Designing a nanobody against a protochlorophyllide reductase subunit B-like domain

The starting design was a 123-residue nanobody directed at a light-independent protochlorophyllide reductase subunit B-like C-terminal domain-containing protein from Pseudomonadota.

Target sequence: MPEKQLETAGAEAGDTATLDAPTDAPTWTPDAEQELKKIPFFVRGKVKRNTERFAQARGDREITVETLYDAKAHYSA

Starting nanobody: QVQLQESGGGLVQAGGSLRLSCTASGRTSSIYFVGWFRQAPGKDREFVAAILWSSGITDNAGSVKGRFTISRDNAKNTVYLQMNSLKPEDTAVYYCAAADKRKGNGFFGYDYWGQGTQVTVSS

Structure prediction before any mutation:
């Protein structure tokens, strides 16, 4: 078997993944976006930013409804 | 720590009006904002309106904008939902909910919920 299979996958994934997308910013699932809409507009921006910061600190690439409630629990502690 | 009690629901003809009340008791100094939600049979719970407790800034769902008005009387620890031009599709159980400003140093959700009050709009 070719001994370079790991090297090829690692090199391509690590070197060329960052293009136009904000790859460090987590993405919101549709369900999480809908849950966020239950928050009034006058606090929604802060909730969104704090949830994204919480997710980034954990290394999450995706914000789910569970992530949103985990973030709430974290900031409520 | 905070208890919420809805009142003012009932049966009303289409085109009519009702005013719902949500009275808070307990540690009411911790309230940050109050919202109204509604749930019709077989449907998901829907955001209706919210009010920031201290300033009175409001947010209304598009489906009720221009017909429903949220307001508050902080001396009575009460939030009102004035519902005008009622339609049969407004039929639902209406819930009030409150966010506690101590439970999210910049991150808030609804921490307390009332038991609900039925609103039925007949044609």
């Amino acid at each position: 078997m070719p001994e370079k299979q790991l090297e090829t996958a690692g090199a391509e994934a690590g070197d060329t993944a960052t293009l136009d997308a904000p790859t460090d910013a987590p993405t919101w699932t549709p369900d999480a976006e809908q849950e966020l809409k239950k928050i009034p507009f006058f606090v929604r921006g802060k909730v969104k930013r704090n949830t994204e910061r919480f997710a980034q600190a954990r290394g999450d690439r995706e914000i789910t409804v569970e992530t949103l409630y985990d973030a709430k629990a974290h900031y409520s502690a | 720590q905070v208890q919420l009690q809805e009142s003012g629901g009932g049966l009303v003809q289409a085109g009519g009006s009702l005013r719902l009340s949500c009275t808070a008791s307990g540690r009411t100094s911790s309230i940050y904002f109050v919202g109204w939600f509604r749930q019709a049979p077989g449907k998901d719970r829907e955001f209706v309106a919210a009010i920031l407790w201290s300033s009175g800034i409001t947010d209304n769902a598009g489906s009720v904008k221009g017909r429903f008005t949220i307001s508050r009387d902080n001396a009575k620890n009460t939030v009102y939902l004035q519902m005008n031009s009622l339609k049969p599709e407004d039929t639902a159980v209406y819930y009030c909910a409150a966010a506690d400003k101590r439970k999210g140093n910049g991150f808030f959700g609804y921490d307390y919920w009332g038991q609900g009050t039925q609103v039925t709009v007949s044609s």

Residues are numbered sequentially along each chain, not by an antibody scheme. All structures were modelled, and whether a substitution strengthened, weakened or preserved binding was decided by computation, not experiment.

The nanobody sat on two patches. Its CDR1 residues Y32 and F33 and CDR2 residues A50, L52, I57 and D59 gathered around a hydrophobic target loop, P40-F41-F42-V43, with D59 also forming a salt bridge to target R44. From CDR3, F107 lay against the target's helices at V47, N50, A71, K72 and Y75. Each mutant was made from, and compared with, the best design so far, called the incumbent.

1. The first mutant carried F33->Y, at a CDR1 ring that rested on target P40, F42 and V43. The binder's predicted hold on the target was essentially unchanged, and the starting design remained the incumbent. Tyrosine kept the same partners, suggesting that the ring did the work and the hydroxyl was merely tolerated.

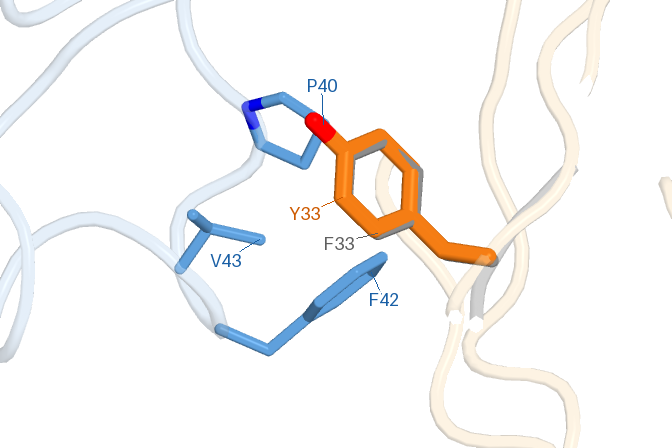
F33->Y beside target P40, F42 and V43, with the old side chain gray, the new one orange and target residues blue. In every panel, a dashed line is a polar contact in that particular model; a bond that most other predictions lack is treated as absent in the text.

2. K103->N replaced a CDR3 lysine that had no lasting contact with the target. With it included, the binder was expected to track the incumbent closely, and it was not kept. Asparagine found no partner either, although binder F108 now touched target V43. Removing this positive charge was apparently not enough to matter.

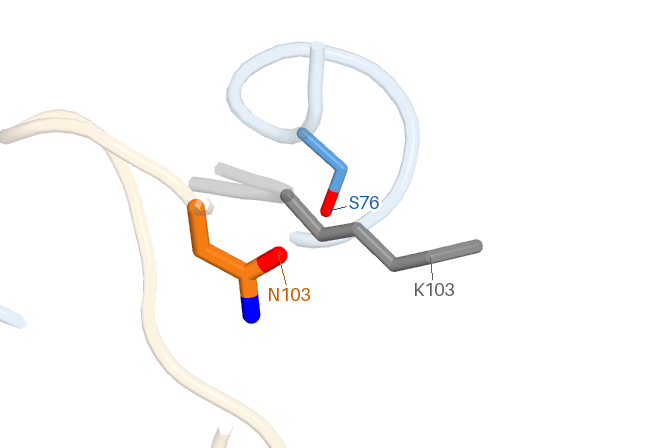
K103->N, shown with target S76.

3. A50->I enlarged a CDR2 alanine that lay against target P40 and F42. Applied to this binder, it was predicted to be severely detrimental, and was dropped. The mutant could not be placed reliably on the target. A space suited to a methyl group probably could not take a branched side chain.

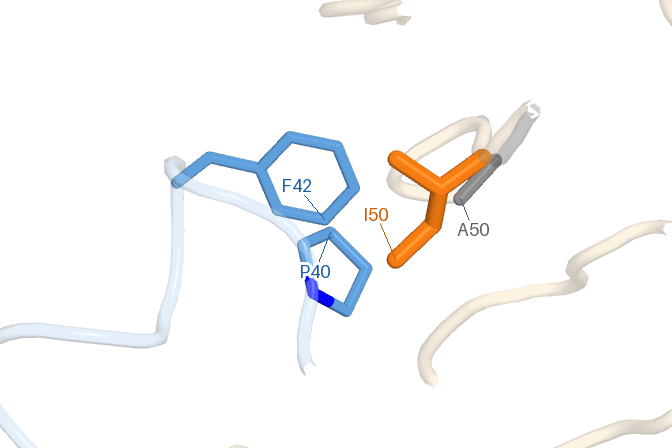
A50->I, shown with target P40 and F42.

4. K103->Y + N105->F + Y110->E altered CDR3, where K103 was unengaged, N105 grazed target Y75, and Y110 grazed target K38 and P40. Given these substitutions, the binder was predicted to bind worse, and the incumbent stood. No dependable binding geometry emerged, and the blame could not be assigned to any one change.

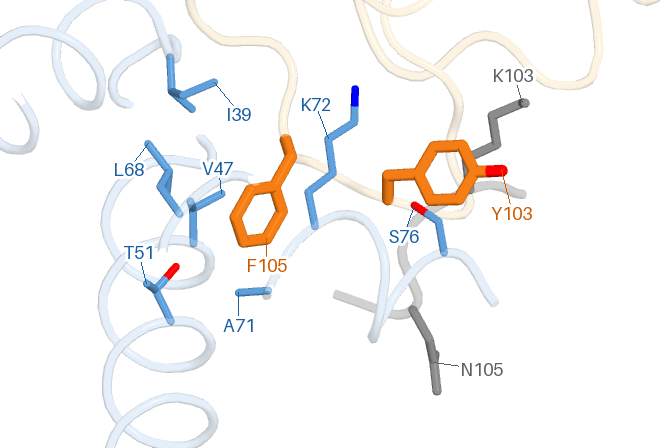
N105->F and K103->Y, with target residues including V47, L68, K72 and S76.

5. D59->M replaced the CDR2 aspartate that touched target P40, F41 and F42, hydrogen-bonded to the F41 backbone and paired with R44. The modelled hold loosened drastically, and the mutant was discarded. Its position on the target was uncertain. Methionine can pack but cannot stand in for a carboxylate, so losing the polar anchor was the likely cause.

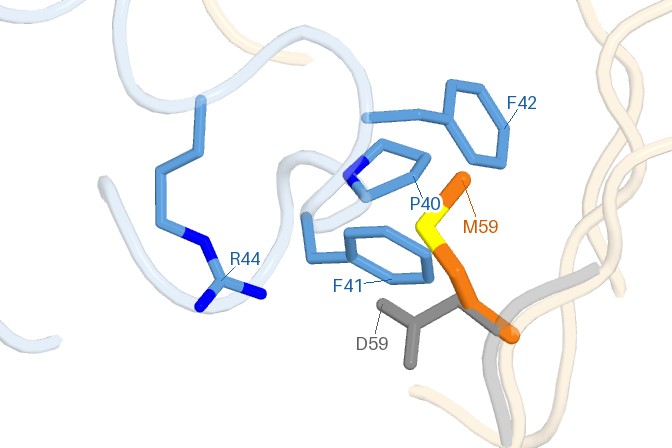
D59->M, shown with target P40, F41, F42 and R44.

6. F33->L + L52->F + K103->R changed the ring on target P40, F42 and V43, the CDR2 leucine on target F42, and the unengaged lysine. With all three included, the binder was expected to fall far short of the incumbent, which stayed. No convincing complex was found. A lost ring at 33 or crowding at 52 could each have contributed.

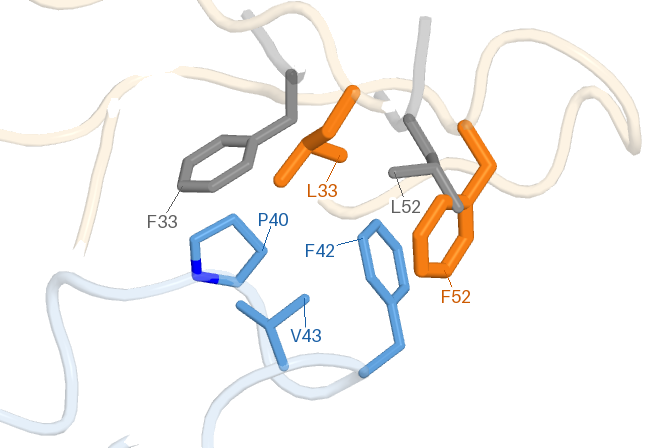
F33->L and L52->F, shown with target P40, F42 and V43.

7. L52->W changed only the leucine that met target F42. The substitution was predicted to be detrimental to binding and was rejected. The model settled on no trustworthy arrangement, perhaps because the indole was too large to fit beside the target's ring.

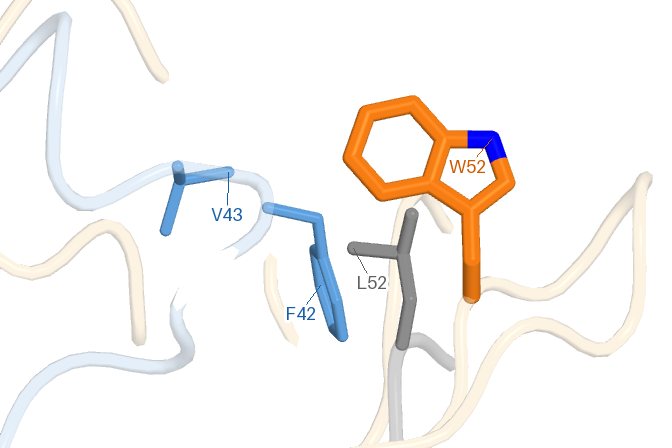
L52->W, shown with target F42 and V43.

8. K103->Y was next tried alone, again replacing the lysine that lacked a steady partner. Given this substitution, the binder was predicted to bind far better, and the mutant became the incumbent. Y103 made a backbone hydrogen bond to target S76. Elsewhere, binder F108 gained packing on target E35 and L36, and binder D44 paired with target K38, while binder I57 and F107 left target F41 and V47, respectively. Since asparagine had done nothing here, the ring may have helped to reseat CDR3. Mutant 4 had contained the same substitution, so its companions had evidently masked the benefit.

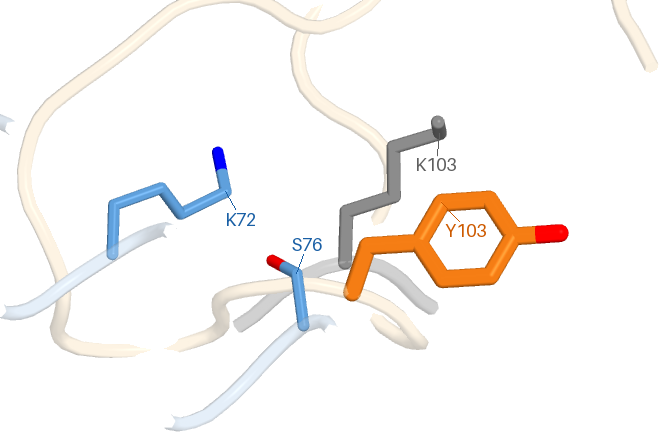
K103->Y, shown with target K72 and S76.

9. L52->I + F108->V + G109->A changed the leucine on target F42 and two CDR3 residues. F108 lay among target E35, L36, K38, I39, L68 and Y69, and G109 skimmed target I39 and K72. The predicted hold loosened greatly, and the set was abandoned. I52 still met F42, but V108 reached only I39, A109 had no stable partner, and the salt bridge to target K38 disappeared. Vacating the space around 108 was a plausible cause, though it was not tested alone.

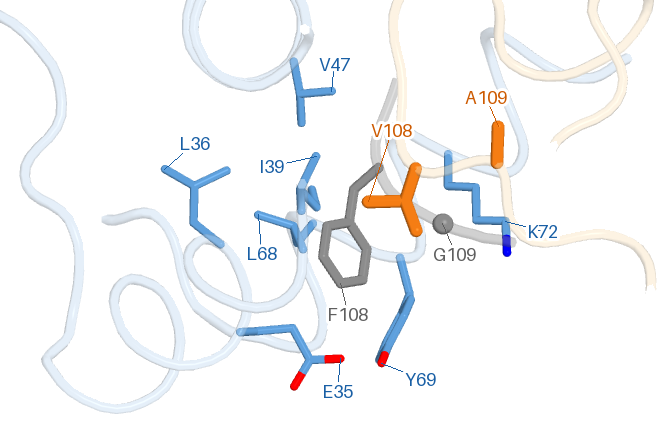
F108->V and G109->A, with target residues including L36, I39, L68 and Y69.

10. Y32->N + Y103->Q + F108->Y changed the tyrosine on target V43, the tyrosine bonded to target S76, and the broadly packed phenylalanine. With these included, the binder was expected to underperform the incumbent badly, and none was kept. N32 lost its contact and Q103 only brushed target K72 and S76. Y108 moved toward target V47, L68, A71, K72 and Y75, hydrogen-bonding to T51 and the V47 backbone. Binder G106 and Y110 lost their hydrogen bonds to target N50 and K38. The new bonds apparently did not repay these combined losses.

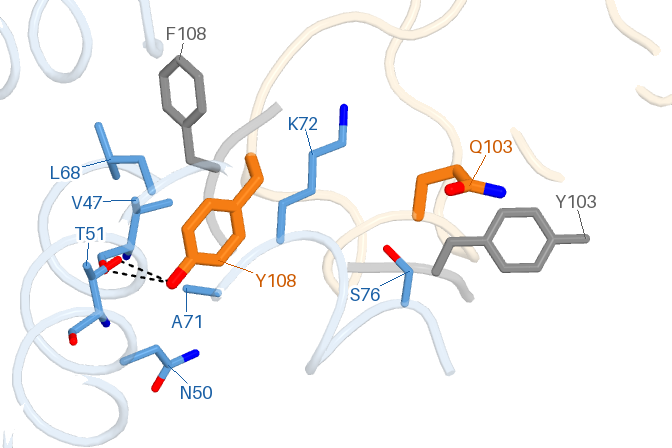
F108->Y and Y103->Q, with target residues including V47, T51, K72 and S76.

11. Y103->F removed the hydroxyl from the residue whose backbone bonded to target S76. The substitution was predicted to be neutral, so tyrosine stayed. F103 made only glancing contact with target K72 and S76. This suggested that the ring mattered more than either the hydroxyl or the backbone bond, although direct contacts did not explain why.

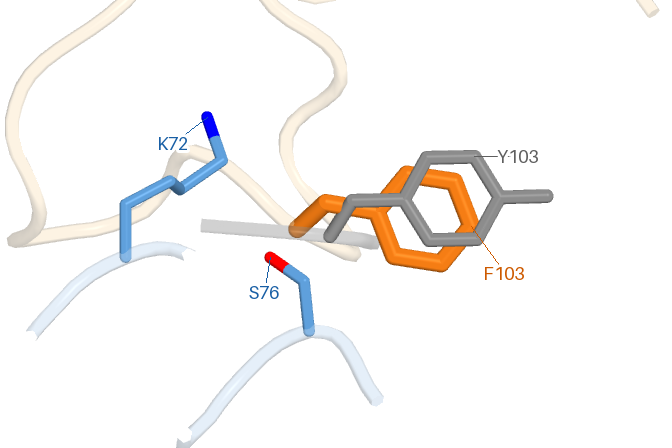
Y103->F, shown with target K72 and S76.

12. G104->S added a small polar side chain where CDR3 had only brushed target K72. Given this substitution, the binder was predicted to bind better, and it became the new incumbent. S104 hydrogen-bonded to K72, while the bridge from binder D44 to target K38 was lost. The new bond probably helped, and serine may also have made the loop less flexible.

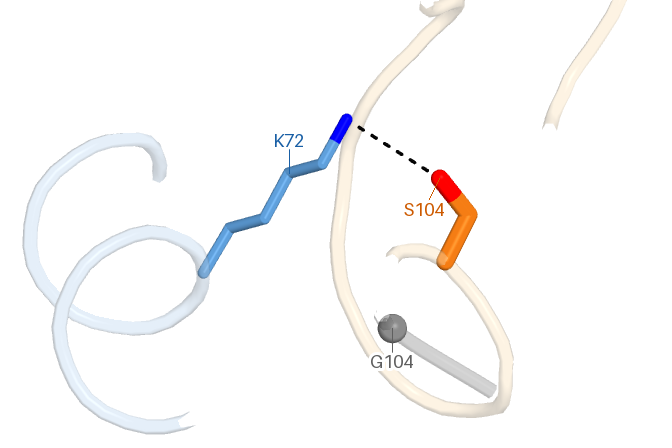
G104->S, shown with target K72.

13. L52->Y put a phenol ring in place of the leucine against target F42. The computed hold loosened sharply, and the incumbent was retained. As with tryptophan, no reliable placement was found, which strengthened the inference that this position lacked room for an aromatic ring.

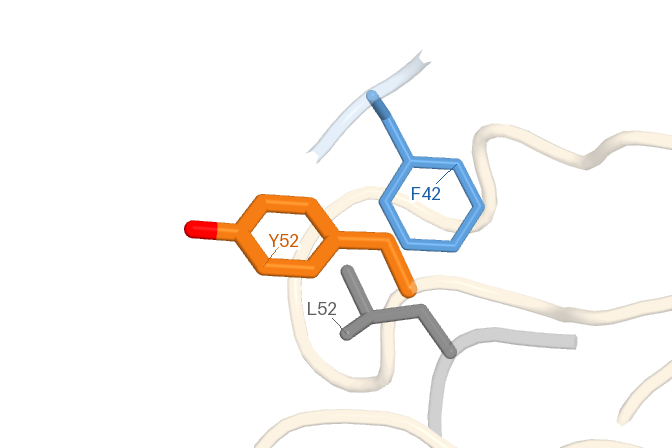
L52->Y, shown with target F42.

14. Y32->K replaced the CDR1 tyrosine that rested on target V43. With it included, the binder was expected to trail the incumbent by a wide margin, and it was rejected. The lysine no longer packed on V43 and lay close to target K46. It had probably exchanged a hydrophobic contact for repulsion between like charges.

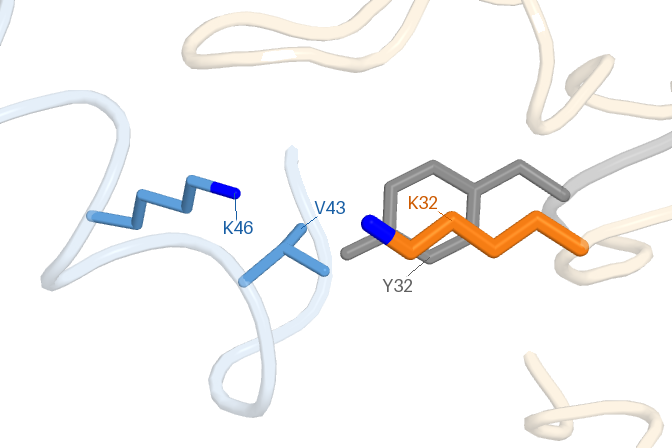
Y32->K, shown with target V43 and K46.

15. A50->L + G106->R + F108->W enlarged the alanine on target P40, the glycine with a backbone bond to target N50, and the phenylalanine packed around target L36, I39 and L68. The combination was predicted to be highly detrimental and was dropped. It gave no credible complex. Crowding at 50 would fit mutant 3, but the other substitutions could also have been responsible.

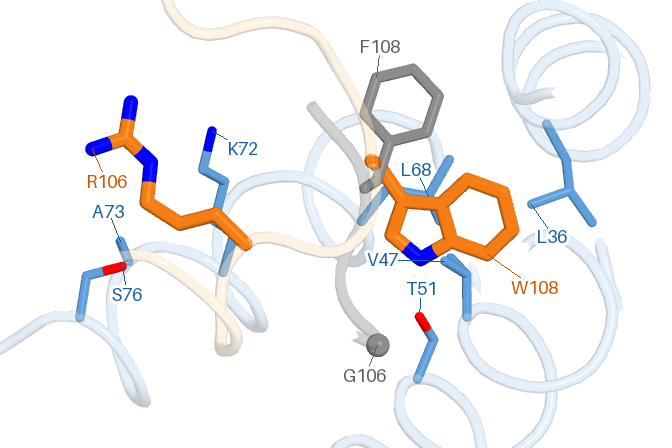
F108->W and G106->R, with target residues including L36, V47, L68 and K72.

16. Y110->W enlarged a CDR3 tyrosine that lay on target K38 and hydrogen-bonded to its backbone. Given this substitution, the binder was predicted to bind worse, so tyrosine remained. W110 kept the bond but packed on target P40 instead. Despite some regained contacts, including the K38 salt bridge, binder S104 and N105 lost their hydrogen bonds to target K72 and K46. The larger ring seemed to have displaced the rest of CDR3.

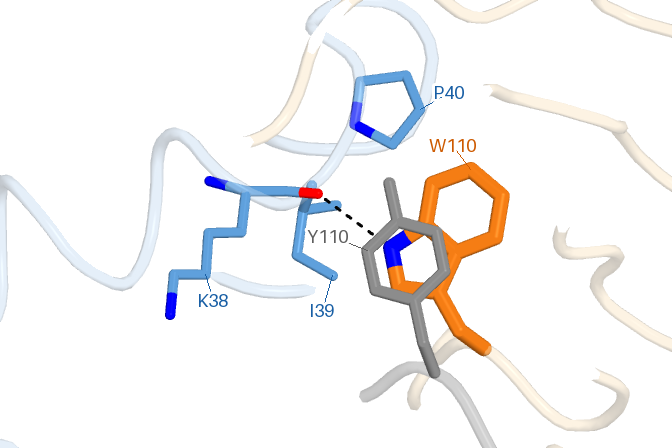
Y110->W, shown with target K38, I39 and P40.

17. G106->S gave a side chain to the glycine whose backbone bonded to target N50. The predicted hold loosened markedly, and the mutant was set aside. S106 merely skimmed target Y75, and the bonds from binder S104 and N105 vanished along with the one to N50. Glycine probably allowed a backbone shape or close approach that even serine could not.

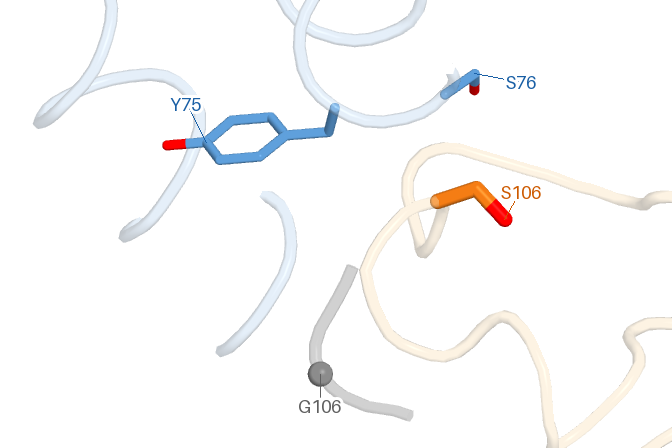
G106->S, shown with target Y75 and S76.

18. F33->Y + L52->G + I57->F changed the ring now lying on target I39, P40 and V43, and two CDR2 residues on target F42. With these included, the binder was expected to outbind the incumbent, and all three were carried forward. Y33 kept the same partners, G52 scarcely reached F42, and F57 packed against it. Shrinking 52 may have made room for ring-to-ring contact from 57. F33->Y alone had been neutral in the starting design, but neither CDR2 substitution was isolated.

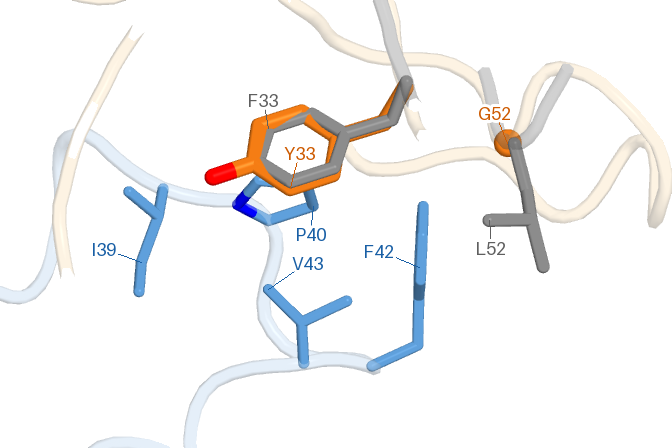
F33->Y and L52->G, shown with target I39, P40, F42 and V43.

19. A50->L + T58->L + S104->F changed the alanine on target P40, a CDR2 threonine at the edge of target F41 and F42, and the serine bonded to target K72. Together they were predicted to be strongly detrimental, and the incumbent stood. The binding geometry was unresolved. Crowding at 50 and loss of the serine hydroxyl were both plausible reasons.

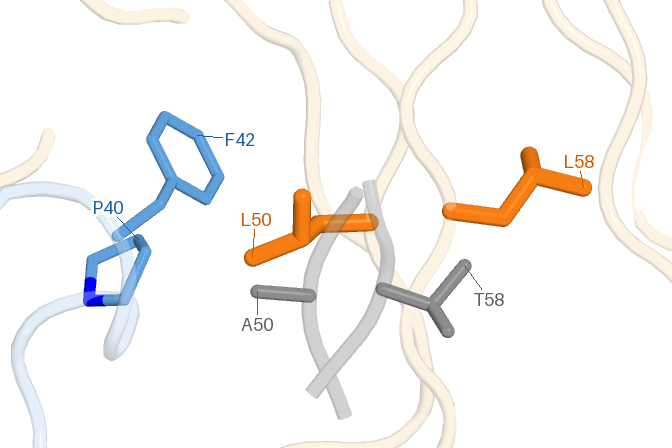
A50->L and T58->L, shown with target P40 and F42.

The best design overall was mutant 18, carrying F33->Y + L52->G + I57->F + K103->Y + G104->S. It was predicted to bind far better than the starting design, and its interface was modelled with confidence.

Final nanobody: QVQLQESGGGLVQAGGSLRLSCTASGRTSSIYYVGWFRQAPGKDREFVAAIGWSSGFTDNAGSVKGRFTISRDNAKNTVYLQMNSLKPEDTAVYYCAAADKRYSNGFFGYDYWGQGTQVTVSS

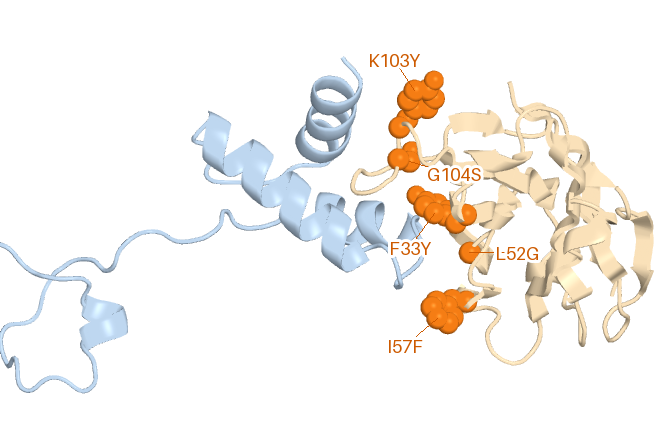
The final complex, with the target pale blue, the binder pale orange and side chains that differ from the start as orange spheres.

At the target's hydrophobic loop, I39 to V43, the predictions favored binder aromatics at 32 and 33, a small alanine at 50, and aspartate at 59 to engage target R44 and the F41 backbone. Glycine at 52 with phenylalanine at 57 suited target F42, though the evidence came only from a combination. Binder framework residues F37 and F47 added packing on target K38.

Against the helices, the favored CDR3 had tyrosine or phenylalanine at 103, glycine at 106 beside target N50, and phenylalanines at 107 and 108 for broad packing. Polar binder residues met the target's lysines: S104 and D111 at K72, N105 at K46, and Y110 at the K38 backbone. The predictions argued against bulk at 50, large rings at 52, a positive charge at 32, losing the carboxylate at 59, a side chain at 106 even as small as serine, and tryptophan at 110.